Biochemist: The target is the UPF0102 protein AD998_17770, from the Bacteroidota/Chlorobiota group, and the binder is an 85-residue minibinder.

Target: MGKQKKNTLAKGLEQEQKALAFLENKGYTLLAQNYRYKKGEIDLIVQKENWIVFVEVRFRASNEFGYPEQTISASKKKLLLQTAEQYTYETAWQGNIRFDVVAILGDTLEHFEDAII

Starting binder: MSEEEERELARRYIKLANKYAELLVKLADRVGDEELSEALKRLAVRVLHHADKGFENGKKDLEQAREILEEAERVIEELVRRSRQ

The predicted pose of the binder on its target:
Amino acid sequence: MGKQKKNTLAKGLEQEQKALAFLENKGYTLLAQNYRYKKGEIDLIVQKENWIVFVEVRFRASNEFGYPEQTISASKKKLLLQTAEQYTYETAWQGNIRFDVVAILGDTLEHFEDAII
Amino acid sequence: MSEEEERELARRYIKLANKYAELLVKLADRVGDEELSEALKRLAVRVLHHADKGFENGKKDLEQAREILEEAERVIEELVRRSRQ
């Protein structure tokens, strides 16, 4: 029984739900959440018109300011590309794709388009 | 600029970004104007993001990080100045 993991999962889900609500208000539709392939994971996969967008959600509490900052390493970018490729293959997607960041500081949120690759 | 100098500058920008983001959030909590408060919080998010991008990519993204840090500094200095007068 993994009771000690519930709070960590709930916090991650809470932040992803905030990002999803924000994106839905901008006209995006959720296709998948926490999509995994091999060692890669994509937090949110959303669609708007002829775009599928692979989204990384980044969270900081408003009273926690330290370093190093979270950055997306070259190895993580490779895993994201591999995972996104598998998703487009599985769904036979032939439209456009993009990799975005949704950054959350406390309850304040910004959406950065085309910010990963 | 050498690659090592670029990395050192990027590290310094991340430290400064964390400092400015914290100050912006604290100032946002104390201004009475809701629109200004939200704008300060959004600036804090942008400061952190662009400092990260500068560290990841160097070169042009470092210039963007410098620009946003200078904007944040000006905003912070003005608000602190007004609160003392």

What is the site like?

Structural biologist: It spans target strands bearing Arg60, Leu105, Glu110 and Phe112, and a loop bearing Phe65 and Tyr67. The binder's first helix meets the loop, and its second crosses the strands. Every structure and binding outcome here is computed, not measured.

Biochemist: Which direction does binding move with E38Q+E56A?

Structural biologist: Nowhere; predicted binding stays about flat. Binder position 38 only grazes target Thr108 either way. Ala56 gives up the glutamate's contact with target Thr71 and its hydrogen bond to the Ile72 backbone, so these seem dispensable here. The starting design stays.

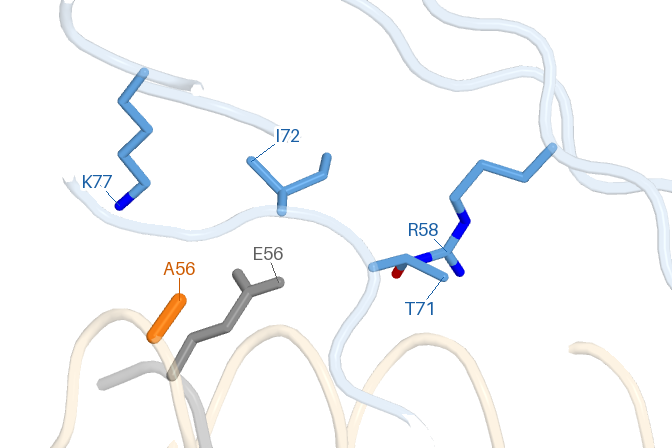
E56A near target Arg58, Thr71, Ile72 and Lys77, with the old side chain gray, the new one orange and target residues blue. Dashes in these pictures mark polar contacts in a single prediction; only those that persist from model to model count as bonds in the text.

Biochemist: How does K15R+R46K rank against the starting design?

Structural biologist: About level in predicted binding, so it isn't kept. Binder Arg15 loses the lysine's contact with target Tyr67. Lys46, long and positive like arginine, still rests against target Phe112.

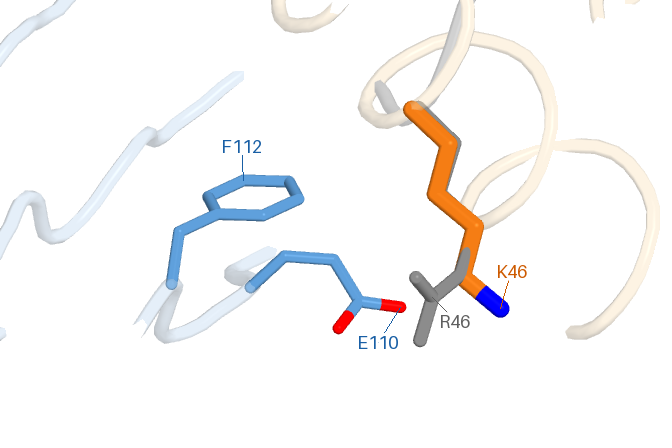
R46K beside target Glu110 and Phe112.

Biochemist: Is K15Q+R42E bad news for binding?

Structural biologist: Yes, predicted binding is worse, with no reliable placement of the binder. Its Arg42 forms a salt bridge with target Glu110, and a glutamate there would face a like charge. That is my suspect, though Gln15 isn't cleared.

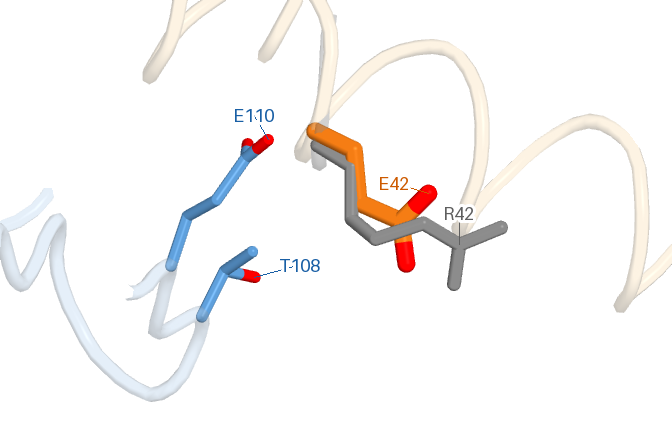
R42E beside target Thr108 and Glu110.

Biochemist: What happens when the binder carries K41Y+L48F+D52R?

Structural biologist: Predicted binding deteriorates sharply, and the pose becomes uncertain. In the starting design, binder Lys41 touches target Thr108, Leu48 lies against Arg60 and Leu105, and Asp52 meets Thr71. The new rings may crowd the interface, and Arg52 may repel the target's nearby arginines.

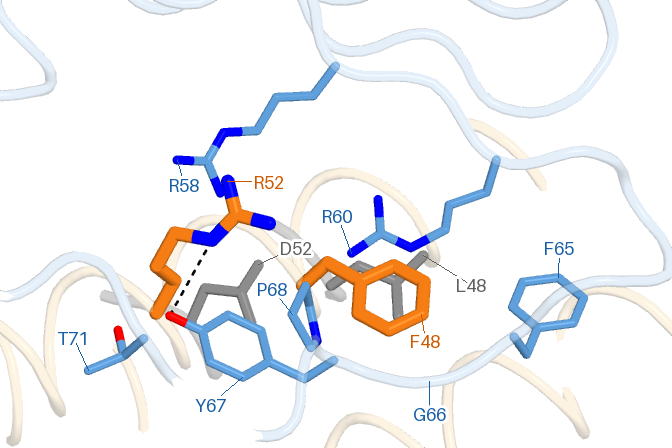
D52R and L48F near target Arg58, Arg60, Phe65 and Thr71.

Biochemist: Which way does binding go with R42K+L48A?

Structural biologist: Steeply downward in the prediction, with no dependable pose. Binder Lys42 keeps its charge but may reach target Glu110 less well. Ala48 probably leaves a gap against target Arg60 and Leu105.

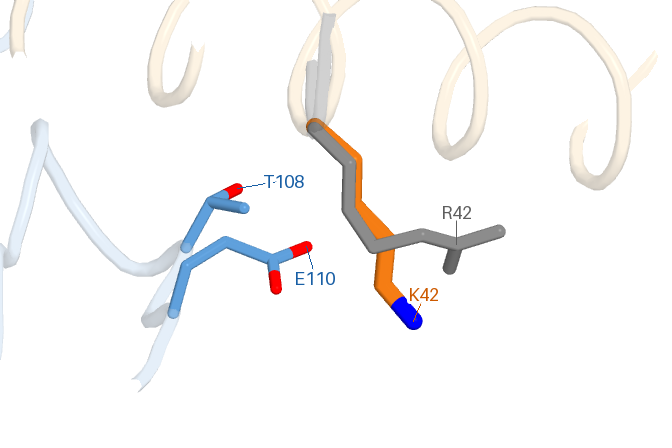
R42K beside target Thr108 and Glu110.

Biochemist: Where does K15W+H49I rank?

Structural biologist: Far below the starting design in predicted binding, and its placement is unclear. Binder His49 normally meets target Phe112, and branched isoleucine may fit there less well than a flat ring. Tryptophan could also be too bulky beside target Tyr67.

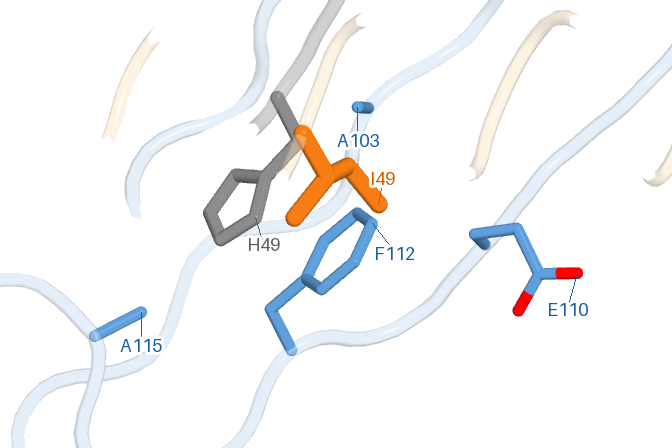
H49I laid onto the earlier pose, near target Ala103, Glu110, Phe112 and Ala115.

Biochemist: Does K15Y+V25I+V45A hurt binding?

Structural biologist: Yes, heavily, by prediction, and no clear pose emerges. Binder Val45 nestles among target Ala103, Leu105, Thr108, Glu110 and Phe112, a patch alanine would probably underfill. The bulkier Tyr15 and Ile25, facing the target's loop, could contribute too.

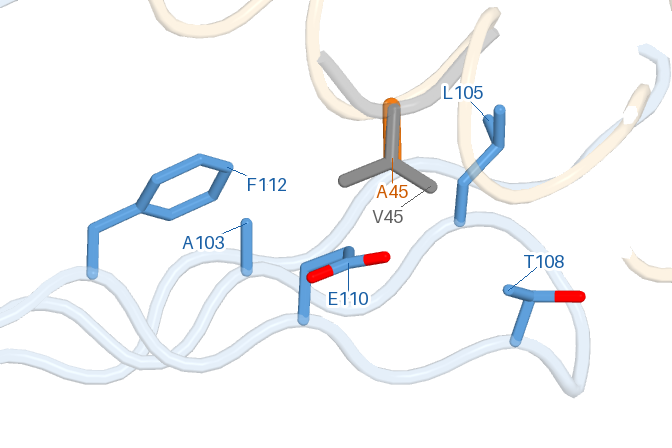
V45A among target Ala103, Leu105, Thr108, Glu110 and Phe112.

Biochemist: What becomes of binding with K15E+N18G+K59R?

Structural biologist: It is predicted to improve, making this the best design so far. Binder Gly18 drops the asparagine's hydrogen bonds to target Arg60 and the Gly66 backbone, and only brushes Phe65. Neither Glu15 nor Arg59, on the binder's third helix, makes a lasting contact.

Elsewhere, binder His49 gains target Val101 and Phe55 gains Tyr67, while Asp52 leaves Thr71 and pairs with Arg60. Removing the asparagine may let the interface resettle, but no change is isolated. All three carry forward.

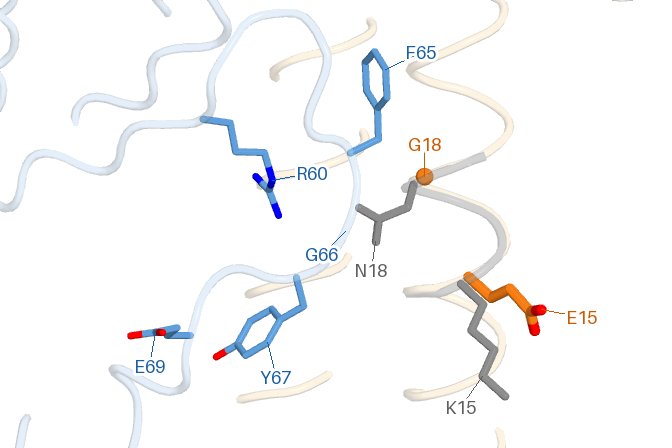
N18G and K15E near target Arg60, Phe65, Gly66, Tyr67 and Glu69.

Biochemist: In which direction does E22I+K41F+H50K take binding?

Structural biologist: Far downward from the best design so far, in the prediction, leaving the pose unresolved. Binder Glu22 lies against target Phe65, Lys41 against Thr108, and His50 skims Phe112. Stiffer hydrophobic groups at 22 and 41 may fit worse than flexible chains, but the contacts don't settle it.

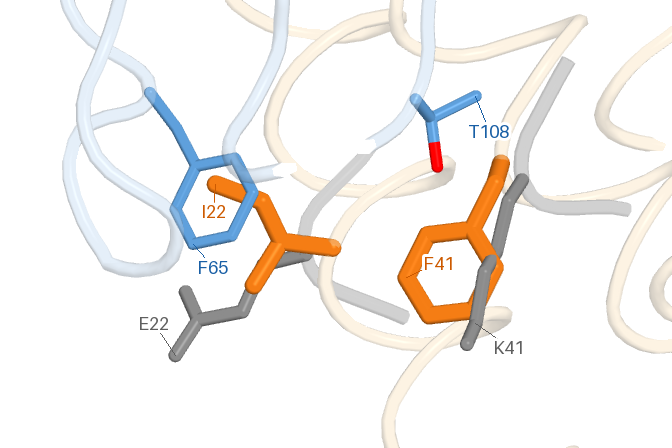
E22I and K41F laid onto the earlier pose, beside target Phe65 and Thr108.

Biochemist: How does V25L+D52K+E56D compare with the best design so far?

Structural biologist: Its predicted binding is far weaker, with no trustworthy pose. Binder Asp52 and Glu56 now form salt bridges with target Arg60 and Arg58, respectively. Lys52 reverses one charge, and the shorter Asp56 may not reach its partner. Leu25 also reshapes a contact with target Phe65.

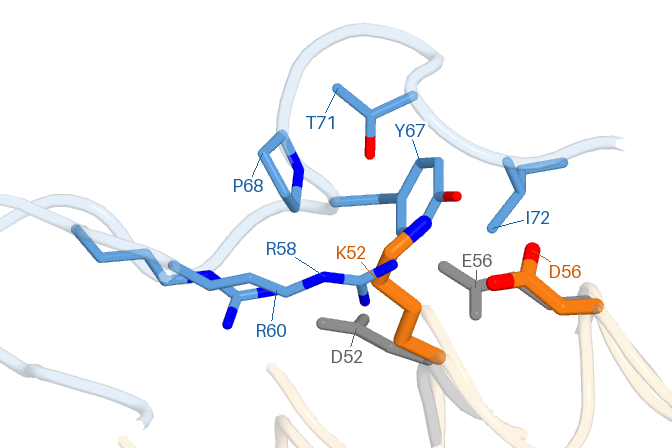
D52K and E56D laid onto the earlier pose, near target Arg58, Arg60, Tyr67 and Ile72.

Biochemist: Is L48E+H49L+K53L a setback?

Structural biologist: Yes, a large predicted one, and the placement is uncertain. Binder Glu48 would put a charge against target Phe65 and Leu105, which Arg60 may not offset. Leu49 removes the ring meeting target Val101 and Phe112, and Leu53 cannot make the lysine's hydrogen bond to the target's Ala115 backbone.

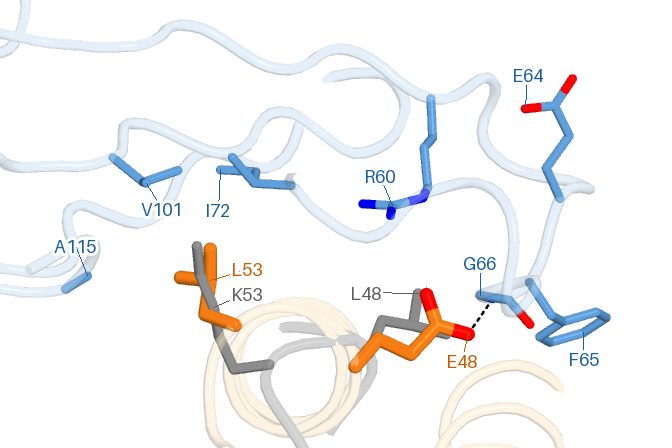
L48E and K53L near target Arg60, Phe65, Val101 and Ala115.

Biochemist: What happens with A21Y+K41N+R46Y?

Structural biologist: Binding is expected to fall sharply, with no settled pose. Binder Ala21 sits against target Phe65, where tyrosine may not have room. Asn41 shortens the chain reaching target Thr108, and Tyr46 removes a positive charge beside target Glu110.

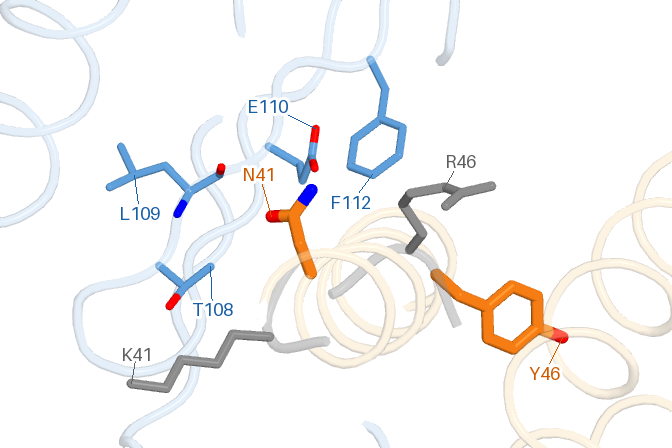
R46Y and K41N laid onto the earlier pose, near target Thr108, Glu110 and Phe112.

Biochemist: Which way does K26N+R84G move binding?

Structural biologist: Neither way; the prediction is about level, and the variant isn't kept. These binder positions, on the first and third helices, have no lasting target contact before or after, which may explain the tolerance.

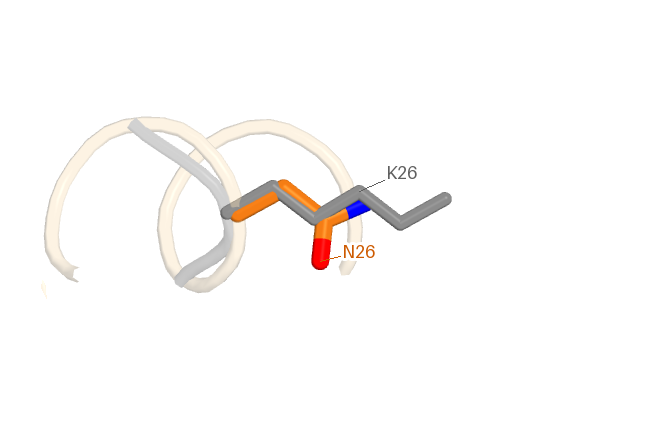
K26N, with no target residue close enough to draw.

Biochemist: How should R42P+A44N+H49Y be ranked?

Structural biologist: Far below the best design so far in predicted binding, without a reliable pose. Binder Pro42 forfeits the salt bridge to target Glu110 and may distort the second helix. Asn44 puts a polar group near target Leu105, and Tyr49 may be too large beside Val101 and Phe112.

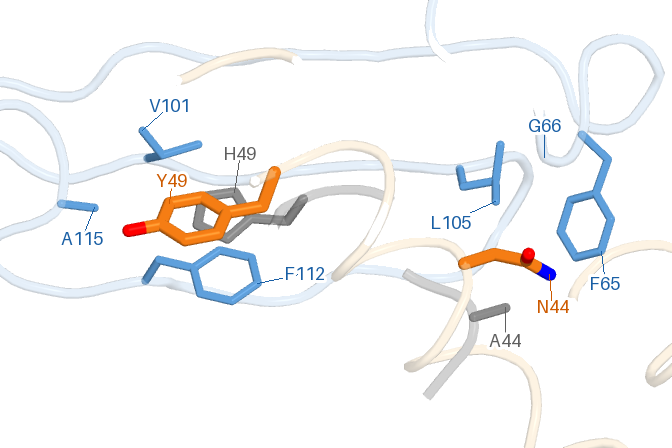
H49Y and A44N near target Phe65, Val101, Leu105 and Phe112.

Biochemist: Is A51G+S83L bad news for binding?

Structural biologist: No, predicted binding improves greatly, and both changes carry forward into the best design so far. Neither binder position holds a contact with the target, before or after. However, binder Glu15 now lies against target Tyr67 and hydrogen-bonds to it. Losing the methyl at 51 might let the helices shift, but that is inference, and Leu83 could contribute.

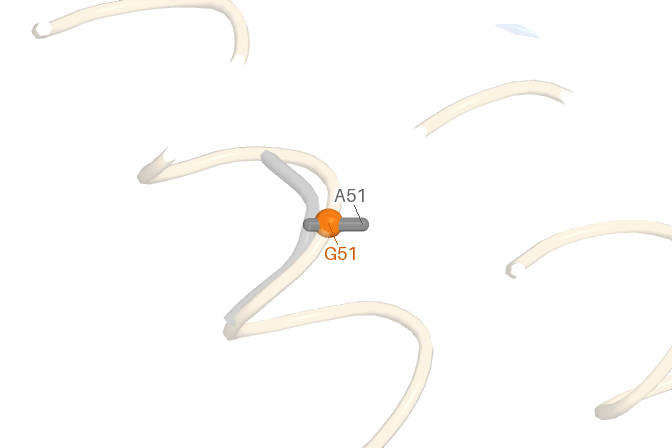
A51G, with no target residue near enough to show.

Biochemist: What does M1L+K41R+F55V do to binding?

Structural biologist: Predicted binding deteriorates greatly. Binder position 1 stays clear of the target, and Arg41 keeps the contact with target Thr108. Val55, though, loses the phenylalanine's contact with target Tyr67. Binder Glu15 also lets go of Tyr67, and Glu56 loses its salt bridge to target Arg58. The missing ring seems the likeliest cause.

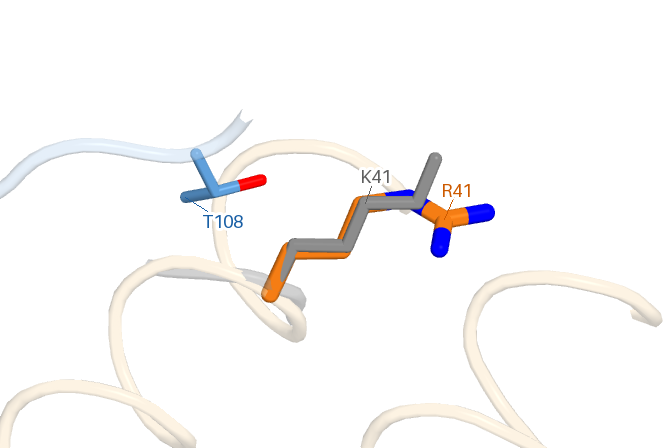
K41R beside target Thr108.

Biochemist: Which direction does binding take with E22D+F55I?

Structural biologist: Sharply downward in the prediction, and the pose is uncertain. Binder Ile55 again removes the ring beside target Tyr67, suggesting that hydrophobicity alone isn't enough. Asp22 also shortens the chain lying against target Phe65.

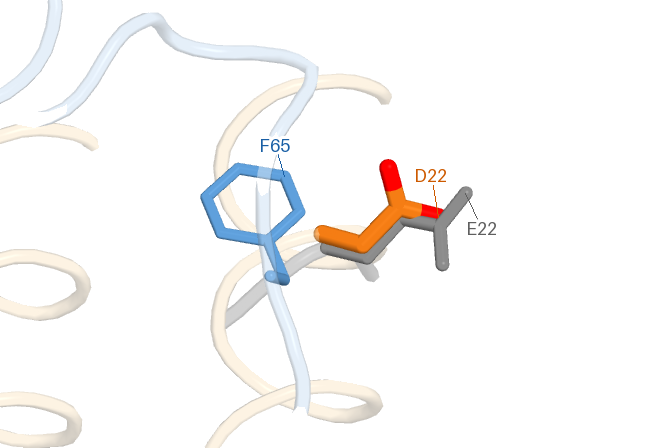
E22D beside target Phe65.

Biochemist: Which design is best overall?

Structural biologist: The one carrying K15E+N18G+A51G+K59R+S83L. Its predicted binding is far better than the start's, and its interface is modelled with confidence.

Final binder: MSEEEERELARRYIELAGKYAELLVKLADRVGDEELSEALKRLAVRVLHHGDKGFENGRKDLEQAREILEEAERVIEELVRRLRQ

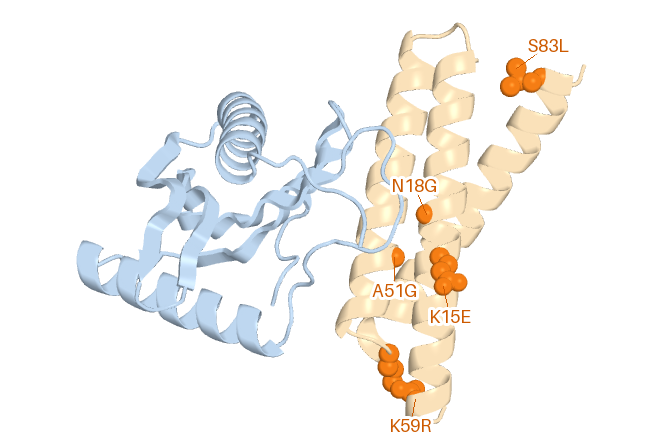
The final complex, with the target pale blue, the binder pale orange and side chains that differ from the start as orange spheres.

Biochemist: What does this target want from a binder?

Structural biologist: The predictions favor compact hydrophobic side chains at binder positions 45 and 48, covering the strands around target Leu105, and His49 against Val101 and Phe112. They favor complementary charges: binder Arg42 for target Glu110, Asp52 for Arg60 and Glu56 for Arg58, although position 56 tolerates alanine in the starting design. Along the loop, binder Phe55 and Glu15 hold target Tyr67, while Ala21, Glu22 and Val25 meet Phe65. Glycines at binder positions 18 and 51 accompany the gains, possibly by making room.

The predictions disfavor variants that reverse the charge at binder positions 42 or 52, shrink 45 or 48, replace the rings at 49 or 55, or add aromatic bulk at 15, 21, 41 or 48. Since the changes all come in combinations, each single-position preference remains an inference.